# Editing a minibinder against SarZ

The binder covers two patches on SarZ, a helix-turn-helix transcriptional regulator from Pseudomonadota. One is largely hydrophobic and runs from the N-terminal loop into the first helix. The other, further along the chain, is polar and edged with basic side chains. All structures and binding outcomes here are computed, and none comes from an assay.

Target: MSKPSAPQLSDFLCFAVYSANLAYGKAYKPILDKLGLTYTQYIAIIALWEEDNQTVSGLGEKLYLESNTLTPILKKLEAMGYVHRARDAADERQVRVGLTDAGRALRESALHMNLRDATGLTPEEFPVLQKAVVKLRNNLVKAAPGKG

Starting binder, 93 residues in three helices: QTAEQDLFRVFRVQFDFRQLSQNYFEALEDGGKTFDSIEDAEQQARDVEEKAEELKRLIREFIEKYGPASELRRFLEEMIATADEALRIIRSQ

Modelled complex:
């Protein structure tokens, strides 16, 4: 019998997911450059458009980002004038993030940043794939051991 | 652990490294305006450095354990090269 073949990129679902995420970032880049934002900065602002005035830890849970990764992103958004960060009045160990008027107004500039057509997915395929990806994420989160 | 699980860990750490390094180096490019303090800048640099070293370790362990085909090996080695470049810049500060 032949030896097992050496692992290739195409053998791994995790690579398919990873590279799809990179492709999304690249597809958004021309539009995001006009706004002066990275993809992850934009995702953070979208989350605040949906629910303003969140703690950093709560926002990190929503975005699946560690606080030490998210905090510098929010500091950059604050320096751009799109968010404010302040100690939480109820728990001074936590930081709250809220949109500025400029951060709220940025939404109008973003209204046409829909890349659904660029995915090549039909209207029937899109929700099926989205559900599958969400299911995969949720299963992986449940299966993950505690952070070491 | 399976090859899938081990490679998943590589990509998870790569994602964090990419976010941390992008934020840190963009802040340097802006003249440090987005750092809260010198201590904040130093902590962010340490976070990038720690993640870069973790990424390199996981990649080397994967290559040693599984002997991946040349396309995957080159992809992983490019990730090491990117981590090494970040470390070079930080350590030259």
């Amino acid at each position: 019998m032949s030896k097992p073949s050496a692992p290739q990129l195409s053998d791994f679902l995790c690579f398919a997911v990873y590279s799809a995420n990179l492709a999304y970032g690249k597809a958004y880049k021309p539009i995001l450059d006009k706004l002066g934002l990275t993809y992850t900065q934009y995702i953070a602002i979208i989350a605040l458009w949906e629910e303003d005035n969140q703690t950093v830890s709560g926002l990190g849970e929503k975005l699946y980002l560690e606080s030490n990764t998210l905090t510098p992103i929010l500091k950059k958004l604050e320096a751009m004038g799109y968010v404010h960060r302040a100690r939480d009045a109820a728990d001074e160990r936590q930081v709250r993030v809220g949109l500025t008027d400029a951060g709220r107004a940025l939404r109008e500039s973003a209204l046409h940043m829909n890349l659904r057509d660029a995915t090549g997915l039909t209207p029937e395929e899109f929700p099926v794939l989205q559900k599958a990806v969400v299911k995969l994420r949720n299963n992986l989160v449940k299966a993950a051991p505690g952070k070491g | 652990q399976t090859a899938e699980q081990d490679l998943f860990r590589v990509f998870r750490v790569q994602f964090d490294f990419r976010q941390l390094s992008q934020n840190y180096f963009e802040a340097l490019e802006d003249g440090g305006k987005t750092f809260d303090s010198i201590e904040d800048a130093e902590q962010q640099a340490r976070d990038v450095e720690e993640k870069a070293e973790e990424l390199k370790r996981l990649i080397r362990e994967f290559i040693e354990k599984y002997g991946p085909a040349s396309e995957l090996r080159r992809f992983l080695e490019e990730m090491i090269a990117t981590a090494d470049e970040a470390l070079r810049i930080i350590r030259s500060q």

Each design edits the baseline, the best binder so far, and is compared with it.

## The hydrophobic patch and the rim

The first design is L7V/T34L. Binder L7, in helix 1, packs against target F12 and C14, while loop residue T34 rests on target A79. Scoring the pair suggests much poorer binding, so the baseline stays. V7 reaches only target C14, L34 moves to target K76, and a backbone hydrogen bond between binder A69 and target P7 disappears. Valine may be too short to span the patch.

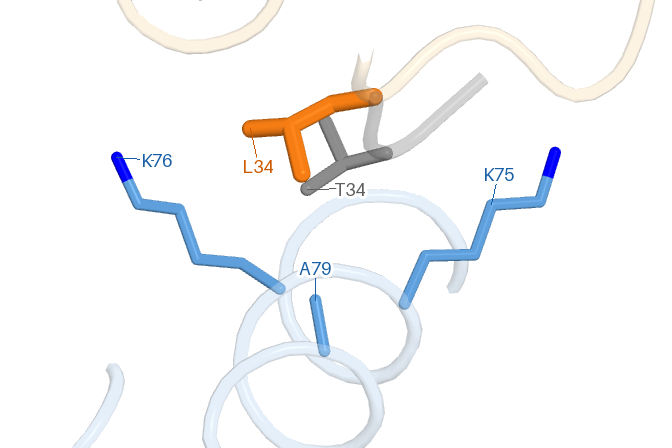
T34L beside target K75, K76 and A79, with the old side chain gray, the new one orange and target residues blue. The close-ups each come from a single predicted structure, whose polar contacts are dashed; a bond that most other predictions lack is treated as absent in the text.

Next comes E4L/N23W, both in helix 1. Binder E4 lies against target F12 and C14 and hydrogen-bonds to the C14 backbone; binder N23 touches target P72 and I73. Owing to these edits, the modelled complex weakens sharply, and both are dropped. No reliable binding arrangement emerges, so contacts cannot explain the result, though leucine could not supply the glutamate's hydrogen bond.

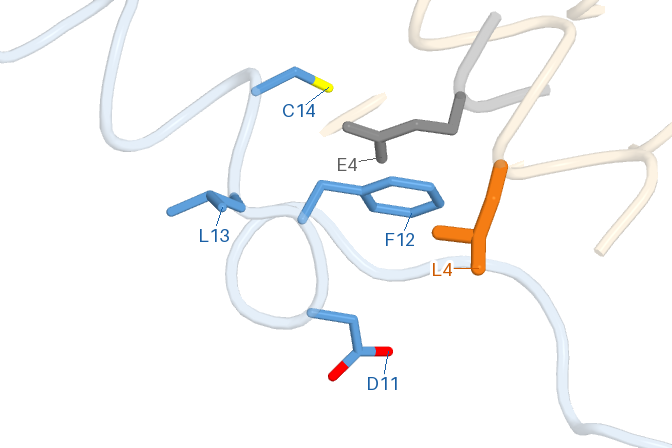
E4L with target D11, F12, L13 and C14.

F11L/L72Y changes two hydrophobic residues. Binder F11 covers target C14, F15 and Y18, and binder L72, in helix 3, sits against target P7, Q8, L9 and F12. This variant is predicted to perform worse than the baseline and is set aside. L11 loses target F15, while Y72 keeps only target P7 and L9. Thinner coverage of the hydrophobic patch is a likely cause.

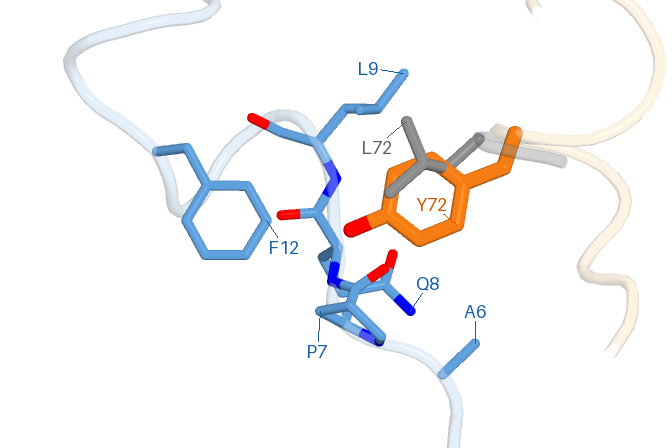
L72Y with target A6, P7, Q8, L9 and F12.

E4I/F62Y/F75M touches all three helices. Binder E4 holds the target C14 backbone, binder F62 grazes target F12, and binder F75 packs against target L9, F15 and Y18. With these edits in place, the binder is expected to bind far more loosely, and none is kept. I4 retains only target F12, Y62 remains peripheral, and M75 no longer reaches target Y18. The lost hydrogen bond and the missing aromatic ring may both matter.

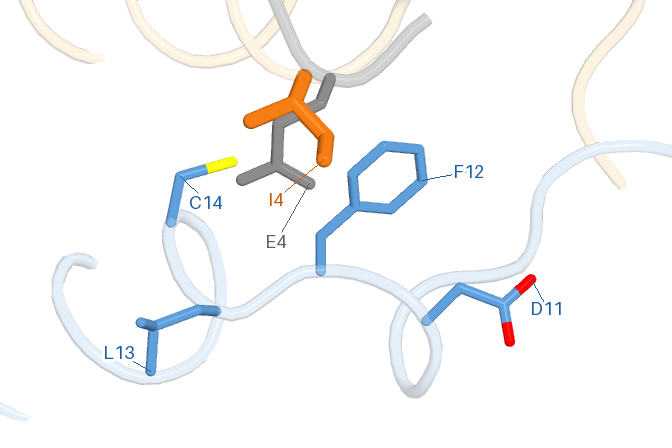
E4I with target D11, F12, L13 and C14.

In L7G/F62A/Y66R, binder L7 starts against target F12 and C14, F62 at the edge of target F12, and Y66, in helix 2, on target P7. In silico, the edits should lower affinity, leaving the baseline unchanged. G7 scarcely meets target C14, and neither A62 nor R66 keeps a stable contact. The design strips away nonpolar surface, and glycine may also loosen helix 1.

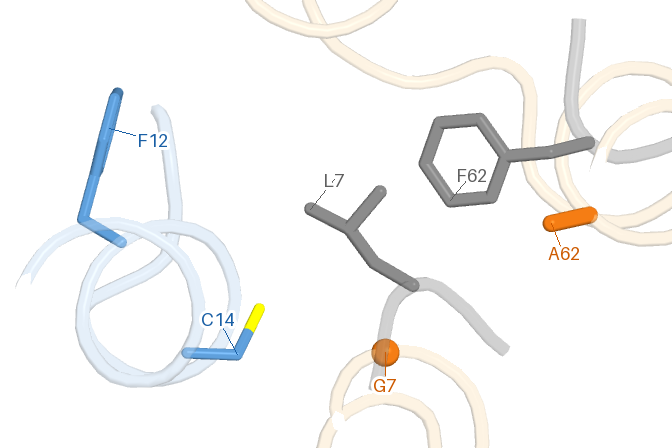
L7G and F62A with target F12 and C14.

## The polar patch

Q19D/L20Q edits neighbours in helix 1. Binder Q19 hydrogen-bonds to target T40 and touches target T69, while binder L20 only brushes target N68 and T69. Scoring suggests better binding, and this becomes the baseline. D19 preserves the T40 bond, Q20 hydrogen-bonds to both N68 and T69, and binder D16 gains a bond to T69. Binder F15 also shifts from target L65 to Y18 and N21. An amide probably suits this polar surface better than leucine, though the two edits are not separated.

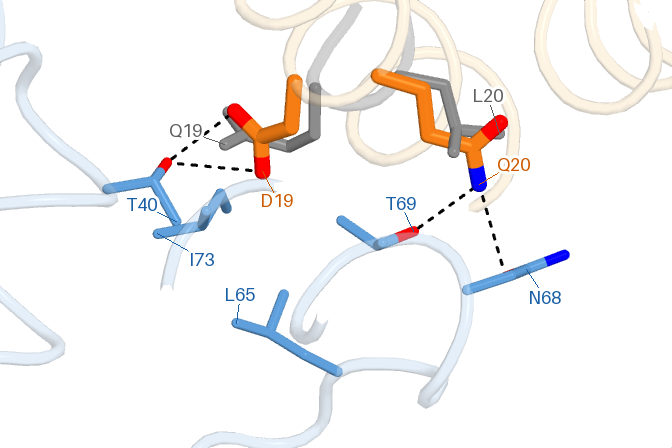
Q19D and L20Q with target T40, L65, N68, T69 and I73.

Q20H/A69L follows. Binder Q20 bonds to target N68 and T69; binder A69, in the loop before helix 3, touches target Q8 and bonds backbone to backbone with target P7. Owing to the pair, the complex is predicted to weaken greatly, so neither edit stays. H20 bonds only to T69, and L69 packs on P7 without the backbone bond. The salt bridge from binder K51 to target E66 also goes. Histidine may lack the flexibility to serve both partners, and leucine may push the loops apart.

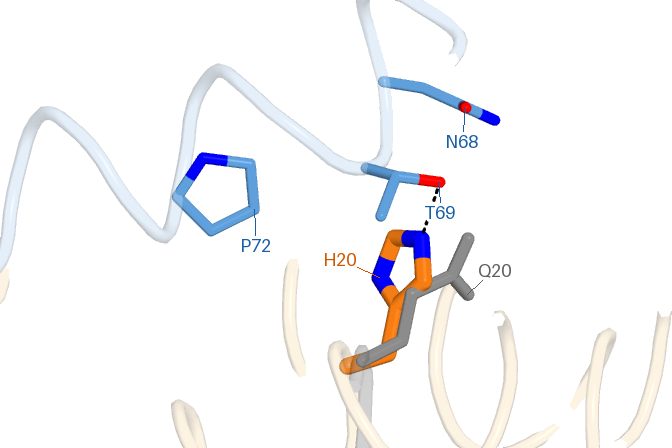
Q20H with target N68, T69 and P72.

## Along the target's first helix

F8W/Q14D changes binder F8, which packs against target C14 and L140, and binder Q14, which leans on target Y18. The variant performs better than the baseline in the model and replaces it. W8 keeps both contacts and adds target V17. D14 now hydrogen-bonds to target Y18, as does binder R18, which also reaches target L22. The larger ring plausibly fills more hydrophobic surface, while the carboxylate suits the tyrosine hydroxyl; either could account for the gain.

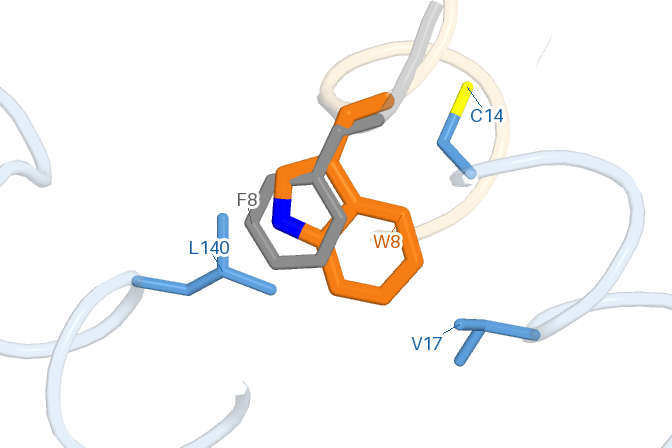
F8W with target C14, V17 and L140.

The next design is E4Q/F11I. Binder E4 bonds to the backbone of target L13 and C14, and binder F11 spans target C14, F15 and Y18. With these changes, the binder is predicted to bind much more loosely, and the baseline holds. Q4 bonds to the target D11 backbone instead, I11 misses target F15, and binder W8 slips off target V17. Backbone NH groups near the start of a helix tend to favor a negative charge, which may explain why a similarly sized amide does not reproduce the glutamate's bonds.

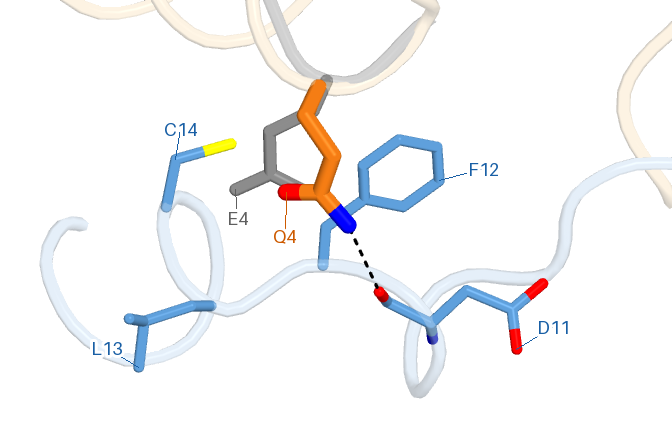
E4Q with target D11, F12, L13 and C14.

L7V/R18Y alters binder L7, lying across target F12 and C14, and binder R18, which bonds to target Y18 and touches L22. In silico, the pair should lower affinity substantially, and it is discarded. V7 contacts only target F12, and the new tyrosine finds no lasting partner. Binder A69 also loses its bond to target P7. In both designs containing it, valine covers just one of leucine's two partners, which points to insufficient reach.

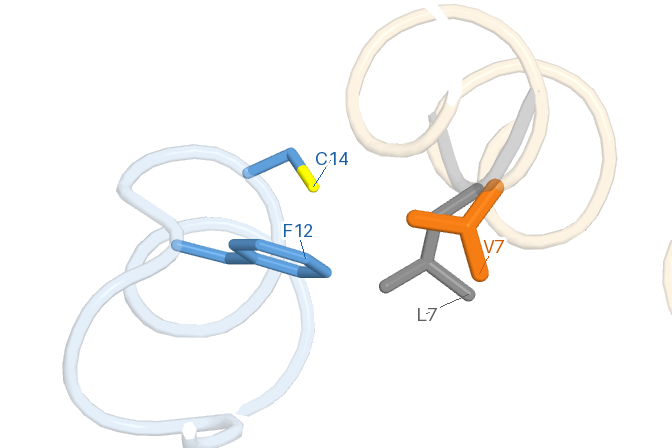
L7V with target F12 and C14.

## The N-terminal loop and both patches

E26L/A69L pairs binder E26, at the fringe of target T38, Q41 and K76, with binder A69, which holds the target P7 backbone and touches Q8. Scoring suggests poorer binding, so the edits are not carried forward. L26 stays marginal. L69 again trades the backbone bond for packing on P7, and binder L72 again loses that proline. The repeat suggests that a larger side chain at 69 disturbs the fit between the loops.

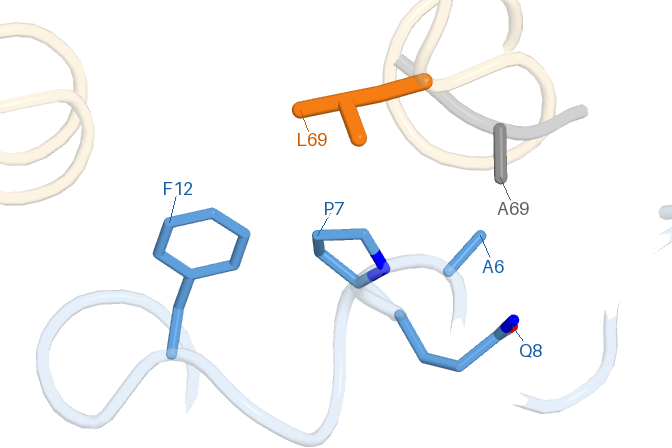
A69L with target A6, P7, Q8 and F12.

In W8M/Q20L, binder W8 starts against target C14, V17 and L140, and binder Q20 is bonded to target N68 and T69. Owing to these edits, the computed complex weakens, and the baseline remains. M8 gives up V17, while L20 touches T69 with neither hydrogen bond. This is consistent with a broad ring being useful at 8 and an amide at 20.

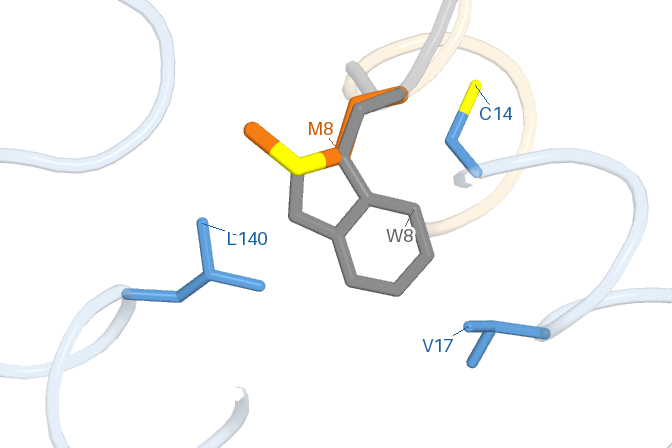
W8M with target C14, V17 and L140.

E4F/Q20V replaces binder E4, bonded to the target L13 and C14 backbone, and binder Q20, bonded to target N68 and T69. The variant is predicted to perform far worse than the baseline and is dropped. F4 packs against target F12, C14 and L140, and V20 against target T69, but the hydrogen bonds vanish at both sites. Added nonpolar contact apparently does not make up for them.

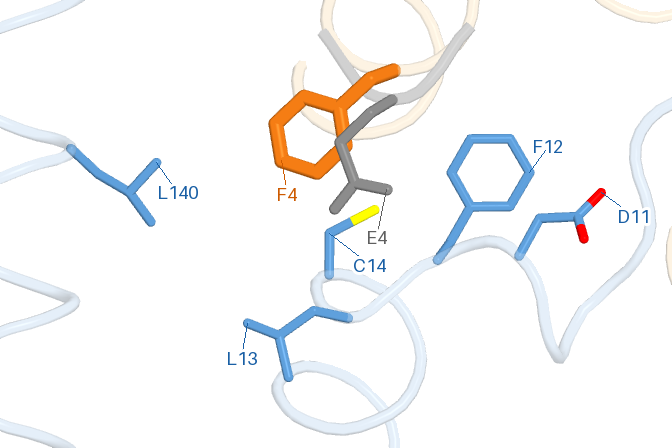
E4F with target D11, F12, L13, C14 and L140.

T34S/L72F/E78R changes binder T34, on target K76 and A79; binder L72, against target P7, Q8, L9 and F12; and binder E78, which has no consistent target contact. With all three in place, the binder is expected to bind more tightly, making this the baseline. S34 keeps K76, F72 keeps all of leucine's partners, and R78 stays clear of the target. Binder N23 and E26 gain hydrogen bonds to target Q41. Phenylalanine may fill the site more fully without the hydroxyl that tyrosine brought, but the contacts single out no cause.

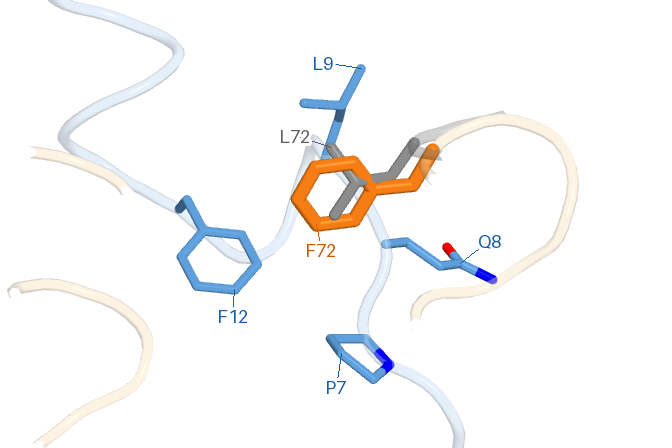
L72F with target P7, Q8, L9 and F12.

E4Y/A69W edits two residues that hydrogen-bond to the target backbone, binder E4 at L13 and C14 and binder A69 at P7. In silico, it should lower affinity, so the baseline stands. Y4 touches only target F12, and W69 packs on target P7 and F12, displacing binder F72 from P7. Neither keeps its backbone bonds, so bulk again seems a poor exchange for close polar contact.

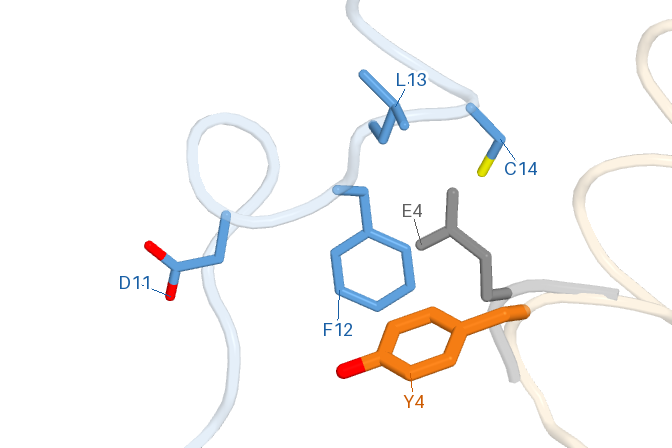
E4Y with target D11, F12, L13 and C14.

E26D/D47N shortens binder E26, now bonded to target Q41, and neutralizes binder D47, a helix 2 residue skirting target N68. Scoring suggests essentially unchanged binding, and the baseline is retained. D26 loses the Q41 bond. N47 packs on N68, while binder Q20 swaps its hydrogen bond to N68 for simple contact. These changes may offset one another, or each may matter little.

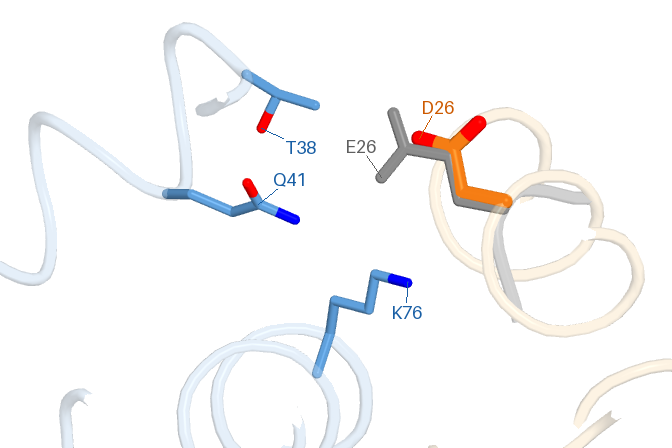
E26D with target T38, Q41 and K76.

## The whole interface

The best design carries Q19D/L20Q, F8W/Q14D and T34S/L72F/E78R. It is predicted to bind far better than the starting binder, with a confidently modelled interface.

Final binder: QTAEQDLWRVFRVDFDFRDQSQNYFEALEDGGKSFDSIEDAEQQARDVEEKAEELKRLIREFIEKYGPASEFRRFLERMIATADEALRIIRSQ

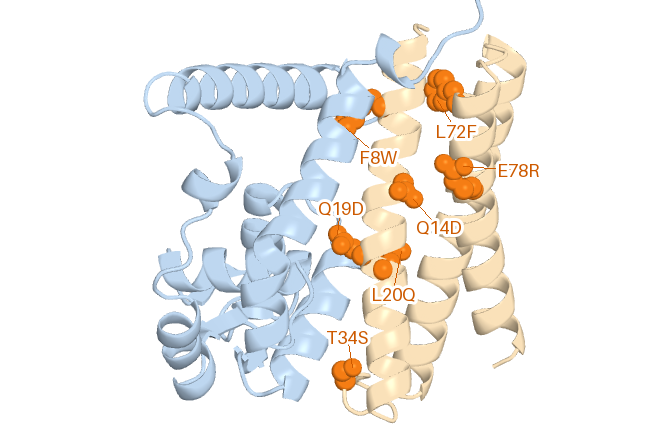
The final complex, with the target pale blue, the binder pale orange and side chains that differ from the start as orange spheres.

Every design combines edits, so preferences at single positions are inferences. On the hydrophobic patch, the predictions favor broad coverage: binder L7 across target F12 and C14, W8 toward target V17 and L140, F11 and F75 against target F15 and Y18, and F72 along target P7 to F12. Smaller side chains at these positions appear only in designs with weaker predicted binding, as does tyrosine at 72.

Around that patch, the predictions favor glutamate at binder position 4 for the target L13 and C14 backbone, and a small alanine at 69 to preserve the bond to target P7. Binder D14 and R18 supply hydrogen bonds to target Y18.

On the polar patch, the favored binder offers D19 to target T40 and Q20 to target N68 and T69. Its D30, D36 and D40 form salt bridges with target K76, K75 and R85, though no edit tests them, and positions 26 and 47 appear to tolerate conservative changes. Above all, the predictions argue against trading the hydrogen bonds at binder positions 4, 20 and 69 for hydrophobic bulk.